# Shaping a minibinder against the LexA repressor

The target was the LexA repressor: MKTLGQRLKYLRKLKKYTQVTLGKAIGVTGVTVGYWEKDLNEPGGKALSKLARALNTTENYLLYGKNPGSVIPINNSNIRFIPLLTWEEAISFTKNGGYEMPNQEKVIPDFVSASPKAFCVRIDDDTMVNPYGEPSIPKGAIITIDPLDEPTNGKIVAAIISDNLSNPPRSIMMVKKLVIDGLNSYLMPLNPRYDKILITDSCEIIGTVRGVHFEL

The starting minibinder was: GLLVPLAGPGGWLTLPFVEEEVIREFPEEILEELKYAYEMVKERSGNEDVLRILSRNIRYVERIIAEKRAQ

Computed backbone of the complex, before any changes:
Amino acid sequence: MKTLGQRLKYLRKLKKYTQVTLGKAIGVTGVTVGYWEKDLNEPGGKALSKLARALNTTENYLLYGKNPGSVIPINNSNIRFIPLLTWEEAISFTKNGGYEMPNQEKVIPDFVSASPKAFCVRIDDDTMVNPYGEPSIPKGAIITIDPLDEPTNGKIVAAIISDNLSNPPRSIMMVKKLVIDGLNSYLMPLNPRYDKILITDSCEIIGTVRGVHFEL
Amino acid sequence: GLLVPLAGPGGWLTLPFVEEEVIREFPEEILEELKYAYEMVKERSGNEDVLRILSRNIRYVERIIAEKRAQ
Repeated sequence: MKTLGQRLKYLRKLKKYTQVTLGKAIGVTGVTVGYWEKDLNEPGGKALSKLARALNTTENYLLYGKNPGSVIPINNSNIRFIPLLTWEEAISFTKNGGYEMPNQEKVIPDFVSASPKAFCVRIDDDTMVNPYGEPSIPKGAIITIDPLDEPTNGKIVAAIISDNLSNPPRSIMMVKKLVIDGLNSYLMPLNPRYDKILITDSCEIIGTVRGVHFEL
Repeated sequence: GLLVPLAGPGGWLTLPFVEEEVIREFPEEILEELKYAYEMVKERSGNEDVLRILSRNIRYVERIIAEKRAQ
């Protein structure tokens, strides 16, 4: 049977908090968070409320393990929202260094603790539909792209490919798996019907996909 | 990374990419969340793409749990 400390550690790691950064978010030290996670003491009522808000969970889940902690909706007025951009808006935002977020009526709640430069886009093709397993991103899904999340081998990344020889110059943004194979790097579709794309000087990897969102 | 469900207010289901180390440390917790999300999606929208994703992740995490119990 799992403990409060184990549930706390689980949610902290899902949100990619360290003990120190979670402590800072709720006004305690990282050492205090460490004691809670080891079941050496328990958070008081105020700390428990702050933990539930920071981790997007309920006090009931933390205390008793009732209901899944990351799936149950909670009342959390501190949830940050991430703008849903068109592909063209996302390209413009990225090329402007992320300083001018477009005005946007549609926003997605941030359950992944993405950076302030993160944005969402809707996948409009089937190149990331994997018939053999996971990960797979269906057409119509909304994804969060985080420019401050370091792209490494095997991650799903966003890239801009530019054709500066056209008039006017053209750029496209795409989302693919980053595959580094010796001296070469590739943008790999998850759908085997599509060929990989060699990464050349015309390609800039601009961030990592943090997650996929669906309306209930 | 493996998609693991996070749901919150506003009627959204978020499936973050989660490091395999976290999945192997907390497979029972993740499995419970995956199963809850599966039933929620089945009842609400019935979106077959999402149900397929959740099903595949459930089977993967169940395999991890079985491996740990055999050790």

All structures and binding outcomes described here were computed, not measured.

## The third helix and its surroundings

Modeling suggested that, with E29D and R56K, the binder retained its affinity. In its third helix, Lys56 kept hydrogen bonds to the backbone of LexA's Asn130 and Pro131, but lost arginine's bond to Gly133 and salt bridge to Glu134. In the second helix, the shorter Asp29 traded the target's Lys2 and Tyr10 for Met1. Both original salt bridges seemed dispensable in this combination, and the starting design remained the parent.

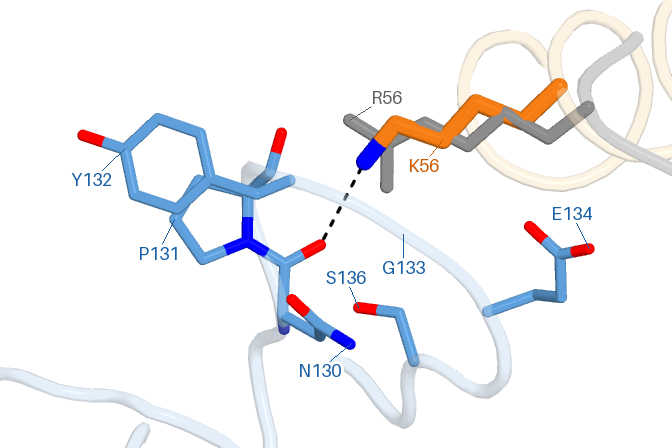
R56K beside LexA's Asn130, Pro131, Gly133 and Glu134, with the old side chain in gray, the new one in orange and target residues in blue. Here and below, any dashes link polar atoms that lie close in one sampled model; the discussion ignores those that don't recur across predictions.

Compared with the parent, the variant carrying R52H and I53E showed a loss of predicted affinity. Binder position 52 had no lasting contact either way. Ile53, however, had rested against LexA's Glu134, Pro138 and Phe214, whereas glutamate only grazed Ser136 and Pro138. A negative charge may suit this partly greasy, partly acidic patch poorly, though the mutations were not tested separately.

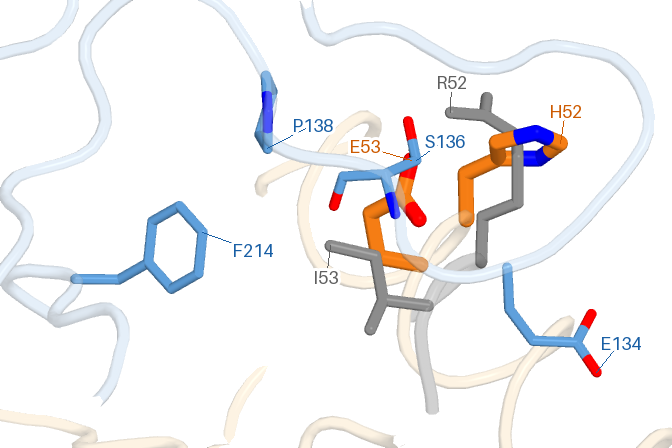
I53E and R52H near the target's Glu134, Ser136, Pro138 and Phe214.

According to the prediction, W12Y made the binder no better or worse at holding LexA. On the binder's second strand, tyrosine still met the target's Ile108, Pro109 and Glu215, but gave up Ile142, His213 and Phe214. The smaller aromatic ring apparently sufficed, and the parent stayed unchanged.

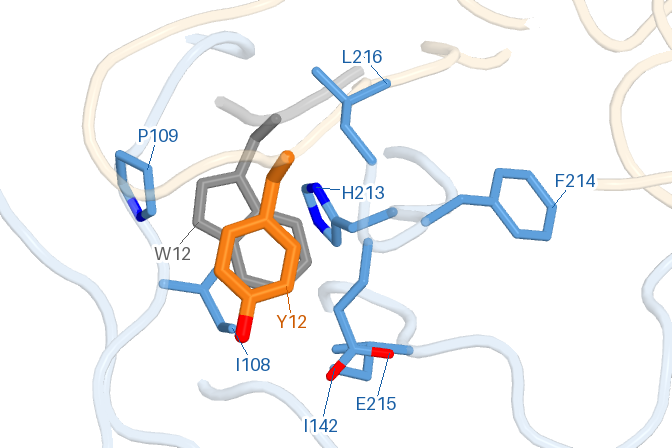
W12Y among LexA's Ile108, Pro109, Ile142 and His213 through Leu216.

The complex formed with the I53W variant was predicted to be looser than the parent's. Tryptophan kept the target's Pro138 and Phe214 and added a hydrogen bond to the Ser136 backbone. However, positions 53 and 56 of the binder stopped packing against LexA's Glu134, and its Asp49 left Pro138. The bulky ring may have disturbed its neighbors, and Ile53 was kept.

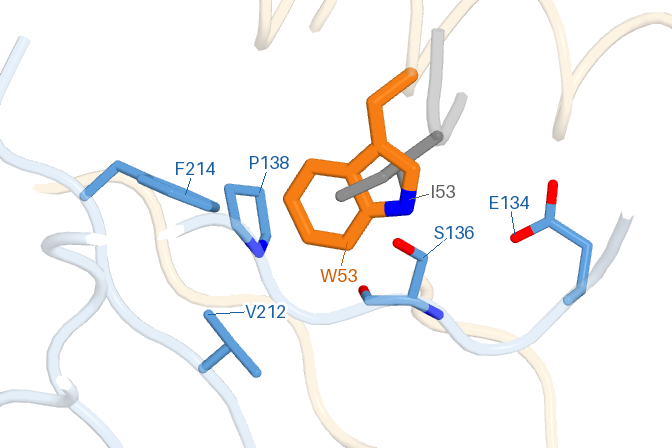
I53W beside the target's Glu134, Ser136, Pro138 and Phe214.

## The two strands

Modeling suggested that, with G8A and P9V in its first strand, the binder gained affinity. Position 8 hardly reached LexA before or after. Valine kept proline's contact with the target's Phe111 and exchanged Ile79 for Ile74, while the binder's Ala7 joined in on Phe111 and its Glu19 paired with LexA's Lys16. Glycine and proline are both poor strand formers, so either replacement could have steadied this segment. This variant became the parent.

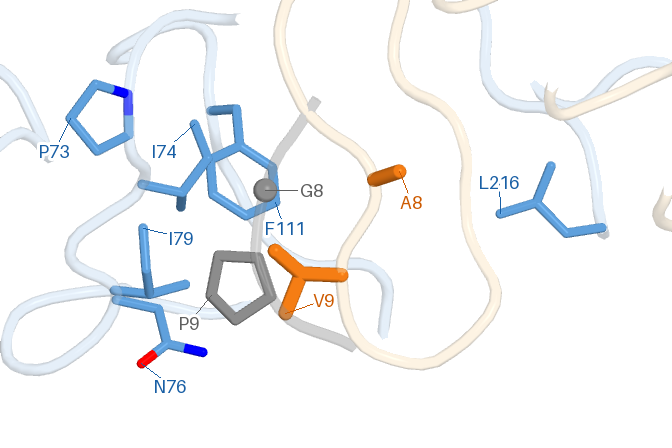
P9V and G8A with LexA's Ile74, Ile79, Phe111 and Leu216.

Against this new parent, the binder carrying L13A showed a large loss of predicted affinity. Alanine preserved the second strand's backbone hydrogen bond to LexA's Phe214 and still touched Leu216. Elsewhere, though, the binder's Leu2, Leu6 and Met40 lost the target's Glu134, Phe111 and Leu216, respectively. Leucine's bulk probably supported the surrounding packing, and it stayed.

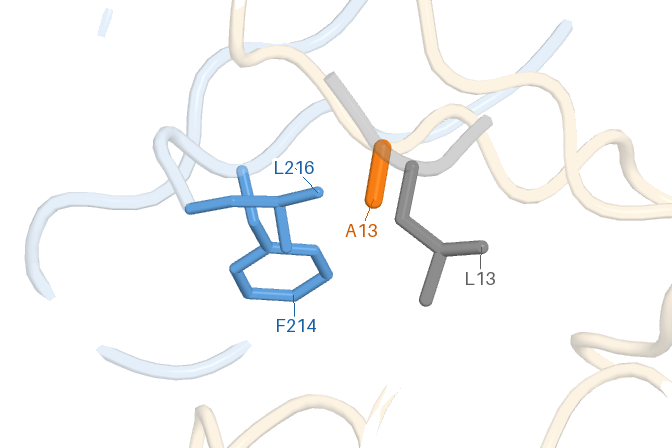
L13A next to the target's Phe214 and Leu216.

W12Y was tried again, now alongside Ala8 and Val9, and according to the prediction it made the binder better at holding LexA. Tyrosine lay against the target's Ile108, Ile142 and Glu215, dropping tryptophan's contacts with Pro109, His213 and Phe214, while the binder's Phe26 picked up LexA's Gln6. These contacts did not readily explain the gain, but the result suggested that a mutation's value can depend on its background. Tyr12 was carried forward.

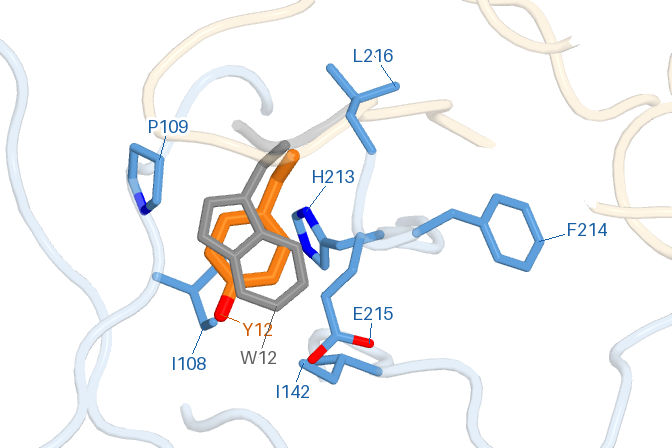
W12Y with the target's Ile108, Pro109, Ile142 and Glu215.

## Where the strands and helices meet LexA

The complex with the variant bearing F26S and E29F was expected to be looser than the parent's. In a binder loop, Phe26 had covered LexA's Met1, Gln6, Lys9 and Tyr10, of which serine kept only Met1. Phe29 lost a hydrogen bond to the target's Met1 backbone but reached Tyr10, Lys66 and Ile72. The new ring seemingly could not make up for the one removed, and neither mutation was kept.

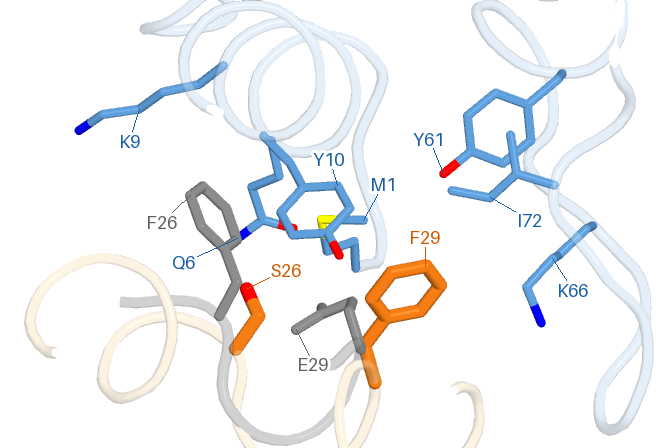
E29F and F26S near LexA's Met1, Gln6, Lys9, Tyr10, Lys66 and Ile72.

Modeling suggested that, with V9Q and R44M, the binder lost affinity. Gln9 stayed on the target's Phe111 and shifted from Asn76 to Ile74, hydrogen bonding to its backbone. In the second helix, Met44 leaned on LexA's Leu216 just as arginine had. The cost could have come from losing a strand-friendly valine or a positive charge near the end of the target chain. The parent stood.

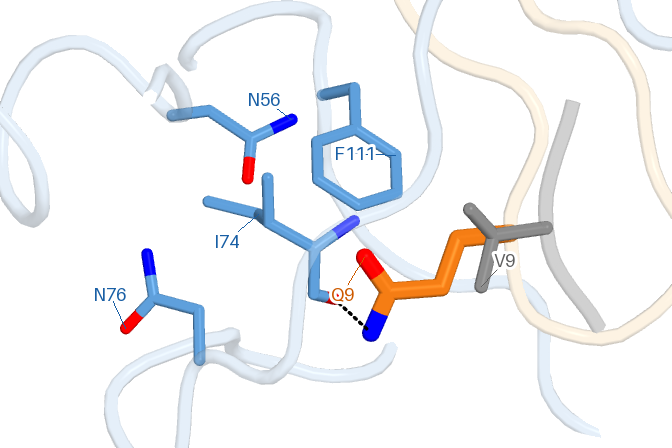
V9Q beside the target's Asn56, Ile74, Asn76 and Phe111.

Relative to the parent, the binder carrying V18F and E25W showed a steep drop in predicted affinity. On the second strand, Phe18 kept LexA's Leu14 and added Tyr10. In the first helix, Glu25 had formed a salt bridge with the target's Lys9, which tryptophan merely brushed. The missing charge pair, crowding from the large rings, or both may have been responsible, and the variant was discarded.

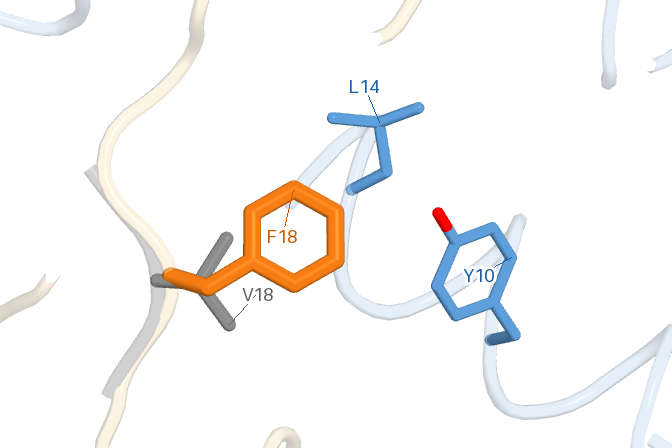
V18F against LexA's Tyr10 and Leu14.

According to the prediction, P16V and R44K together made the binder better at holding its target. On the second strand, Pro16 had touched LexA's Val112, whereas valine met Leu14. Lys44 preserved both the positive charge and the contact with the target's Leu216. The binder's Leu6 gained LexA's Lys15, although its Phe17 lost a backbone hydrogen bond to Arg210. Replacing another strand proline plausibly helped, but neither mutation was isolated. The pair entered the parent.

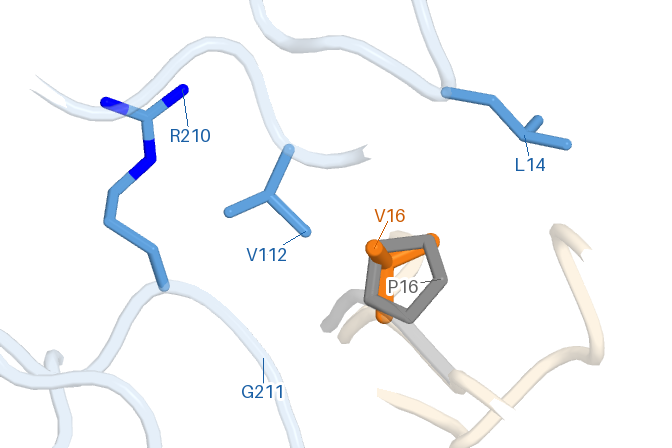
P16V with the target's Leu14, Val112, Arg210 and Gly211.

## The second helix and the first strand

The complex with the variant bearing V16M and E33I was modeled as looser than the parent's. Met16 left LexA's Leu14 for Lys16, Val112 and Arg210. In the second helix, Glu33 had touched the target's Val71 and hydrogen bonded to the Ile72 backbone, while isoleucine, whose side chain cannot make that bond, only skimmed Tyr10. Either change could have mattered, and both were dropped.

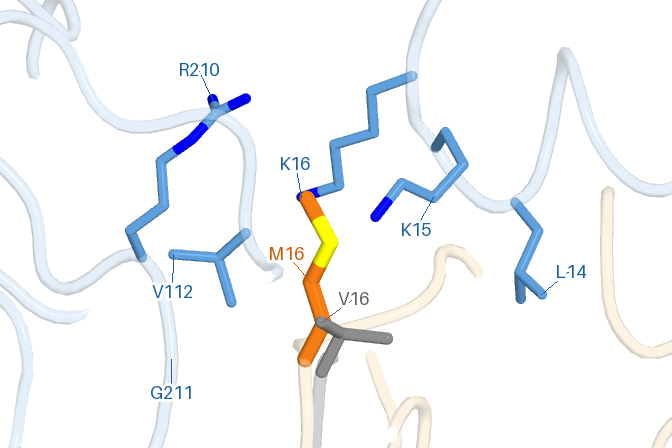
V16M among LexA's Leu14, Lys16, Val112 and Arg210.

Modeling suggested that, upon the single mutation A7I, the binder lost affinity. The larger first-strand side chain kept LexA's Phe111 and added Ile72, but the binder's Val18 came away from the target's Leu14, and its Glu33 from Val71. Extra bulk here may have nudged the binder out of place, and Ala7 remained.

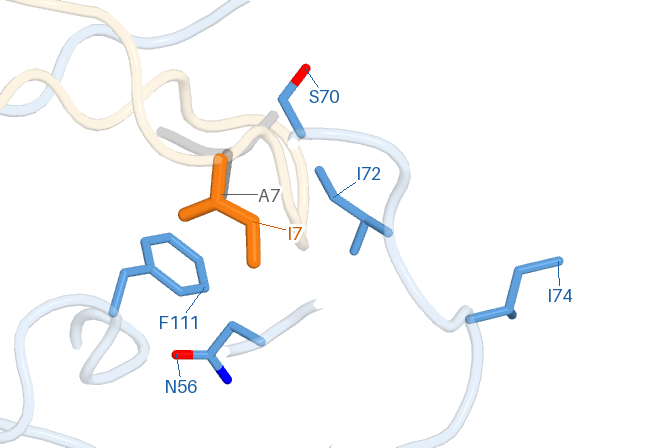
A7I near the target's Ile72, Ile74 and Phe111.

Compared with the parent, the binder carrying E29L showed essentially no change in predicted affinity. Leucine kept glutamate's contact with LexA's Tyr10 and added Met1 and Ile72. As with the earlier aspartate, position 29 looked tolerant, and the extra hydrophobic contact brought no evident benefit. The parent kept Glu29.

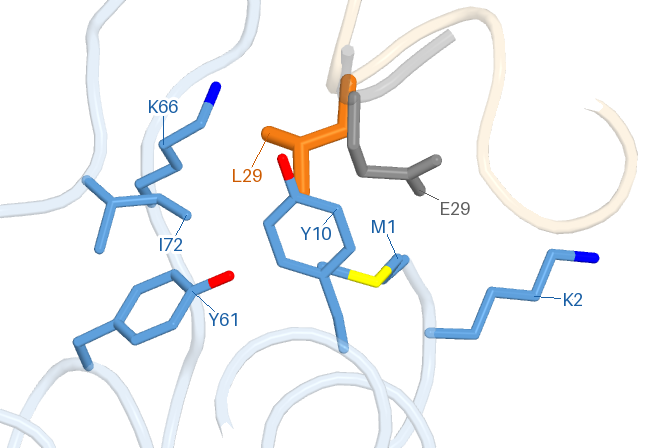
E29L beside LexA's Met1, Tyr10 and Ile72.

According to the prediction, A7F and V16I made the binder worse at holding LexA. Phe7 extended beyond the target's Phe111 to Asn56 and Ile74, while Ile16 sat on Leu14 as valine had. The binder's Glu33 again lost the target's Val71. That echo of A7I pointed toward bulk at position 7, without ruling out Ile16, and neither was adopted.

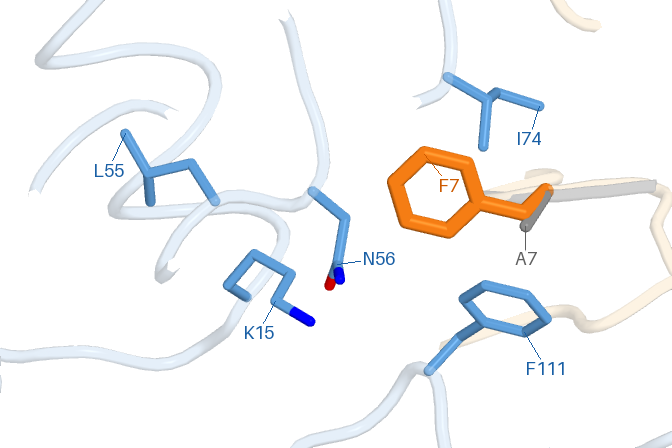
A7F with the target's Asn56, Ile74 and Phe111.

The complex with the variant bearing L3K and E25D was predicted to be looser than the parent's. On the first strand, Lys3 kept LexA's Val212 and added a salt bridge to Glu134 and a hydrogen bond to the Ser136 backbone. Asp25, a carbon shorter than glutamate, lost the target's Lys9 altogether. Reach may matter as much as charge there, though placing lysine against a hydrophobic valine could also have been costly. The pair was rejected.

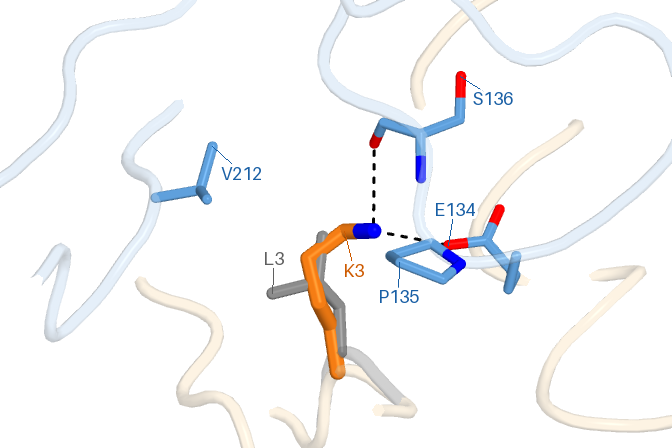
L3K near LexA's Glu134, Pro135, Ser136 and Val212.

Modeling suggested that, with E33F, the binder lost affinity. The ring settled against LexA's Tyr10, Leu11 and Gly69, abandoning Val71 and the hydrogen bond to the Ile72 backbone. The binder's neighboring Glu32 also lost its salt bridge to the target's Lys66. Together with the E33I variant, this suggested that hydrophobic side chains were poor substitutes for glutamate here, and Glu33 stayed.

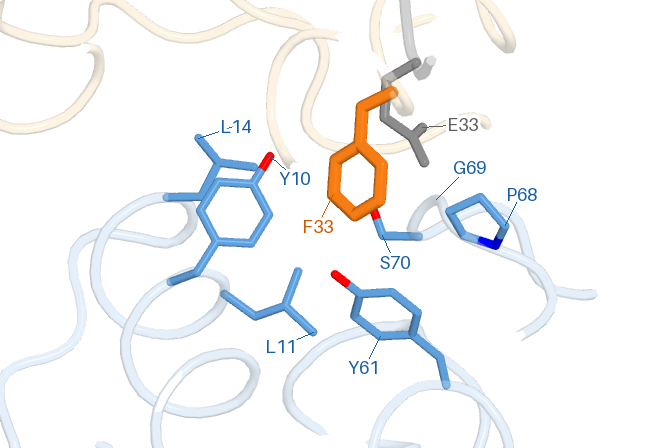
E33F beside the target's Tyr10, Leu11 and Gly69.

## What LexA wants from a binder

The best design carried G8A, P9V, W12Y, P16V and R44K, and was predicted to bind far better than the start, with a confidently modeled interface.

Its sequence was: GLLVPLAAVGGYLTLVFVEEEVIREFPEEILEELKYAYEMVKEKSGNEDVLRILSRNIRYVERIIAEKRAQ

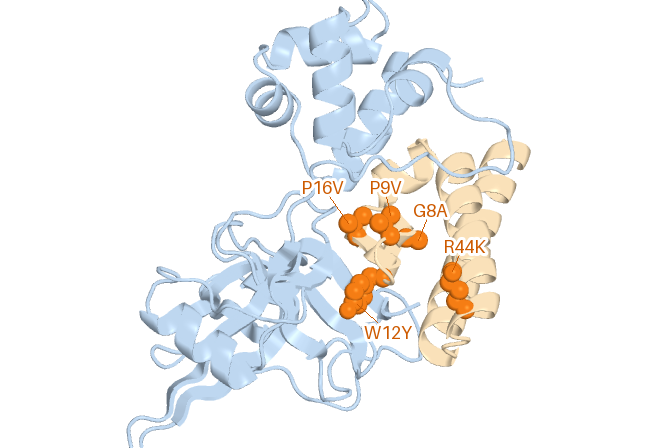
The final complex, with LexA in pale blue, the binder in pale orange and side chains that differ from the start as orange spheres.

The modeled interface centered on the binder's Gly11, Leu13 and Leu15 pairing backbones with LexA's Leu216, Phe214 and Val212. Around this pairing, the predictions strongly favored leucine over alanine at binder position 13, and preferred a small alanine at 7 beside the target's Phe111. Tyrosine at 12 matched or beat tryptophan, depending on background. Variants with valine replacing proline at 9 and 16 were favored too, although each came with a companion mutation, Ala8 or Lys44.

Beyond the strands, the predictions favored the binder's medium-sized, hydrophobic Ile53 against LexA's Pro138, and its polar Glu33 at the target's Ile72 backbone. Paired mutations more tentatively supported a glutamate at 25, long enough to reach LexA's Lys9, and an aromatic ring at 26 against its Tyr10. Binder position 29 was more forgiving. The predictions disfavored extra bulk at 7 or 53, hydrophobic replacements at 33 and, possibly, a negative charge at 53. Larger side chains often found new contacts, but repeatedly did so while existing ones slipped away.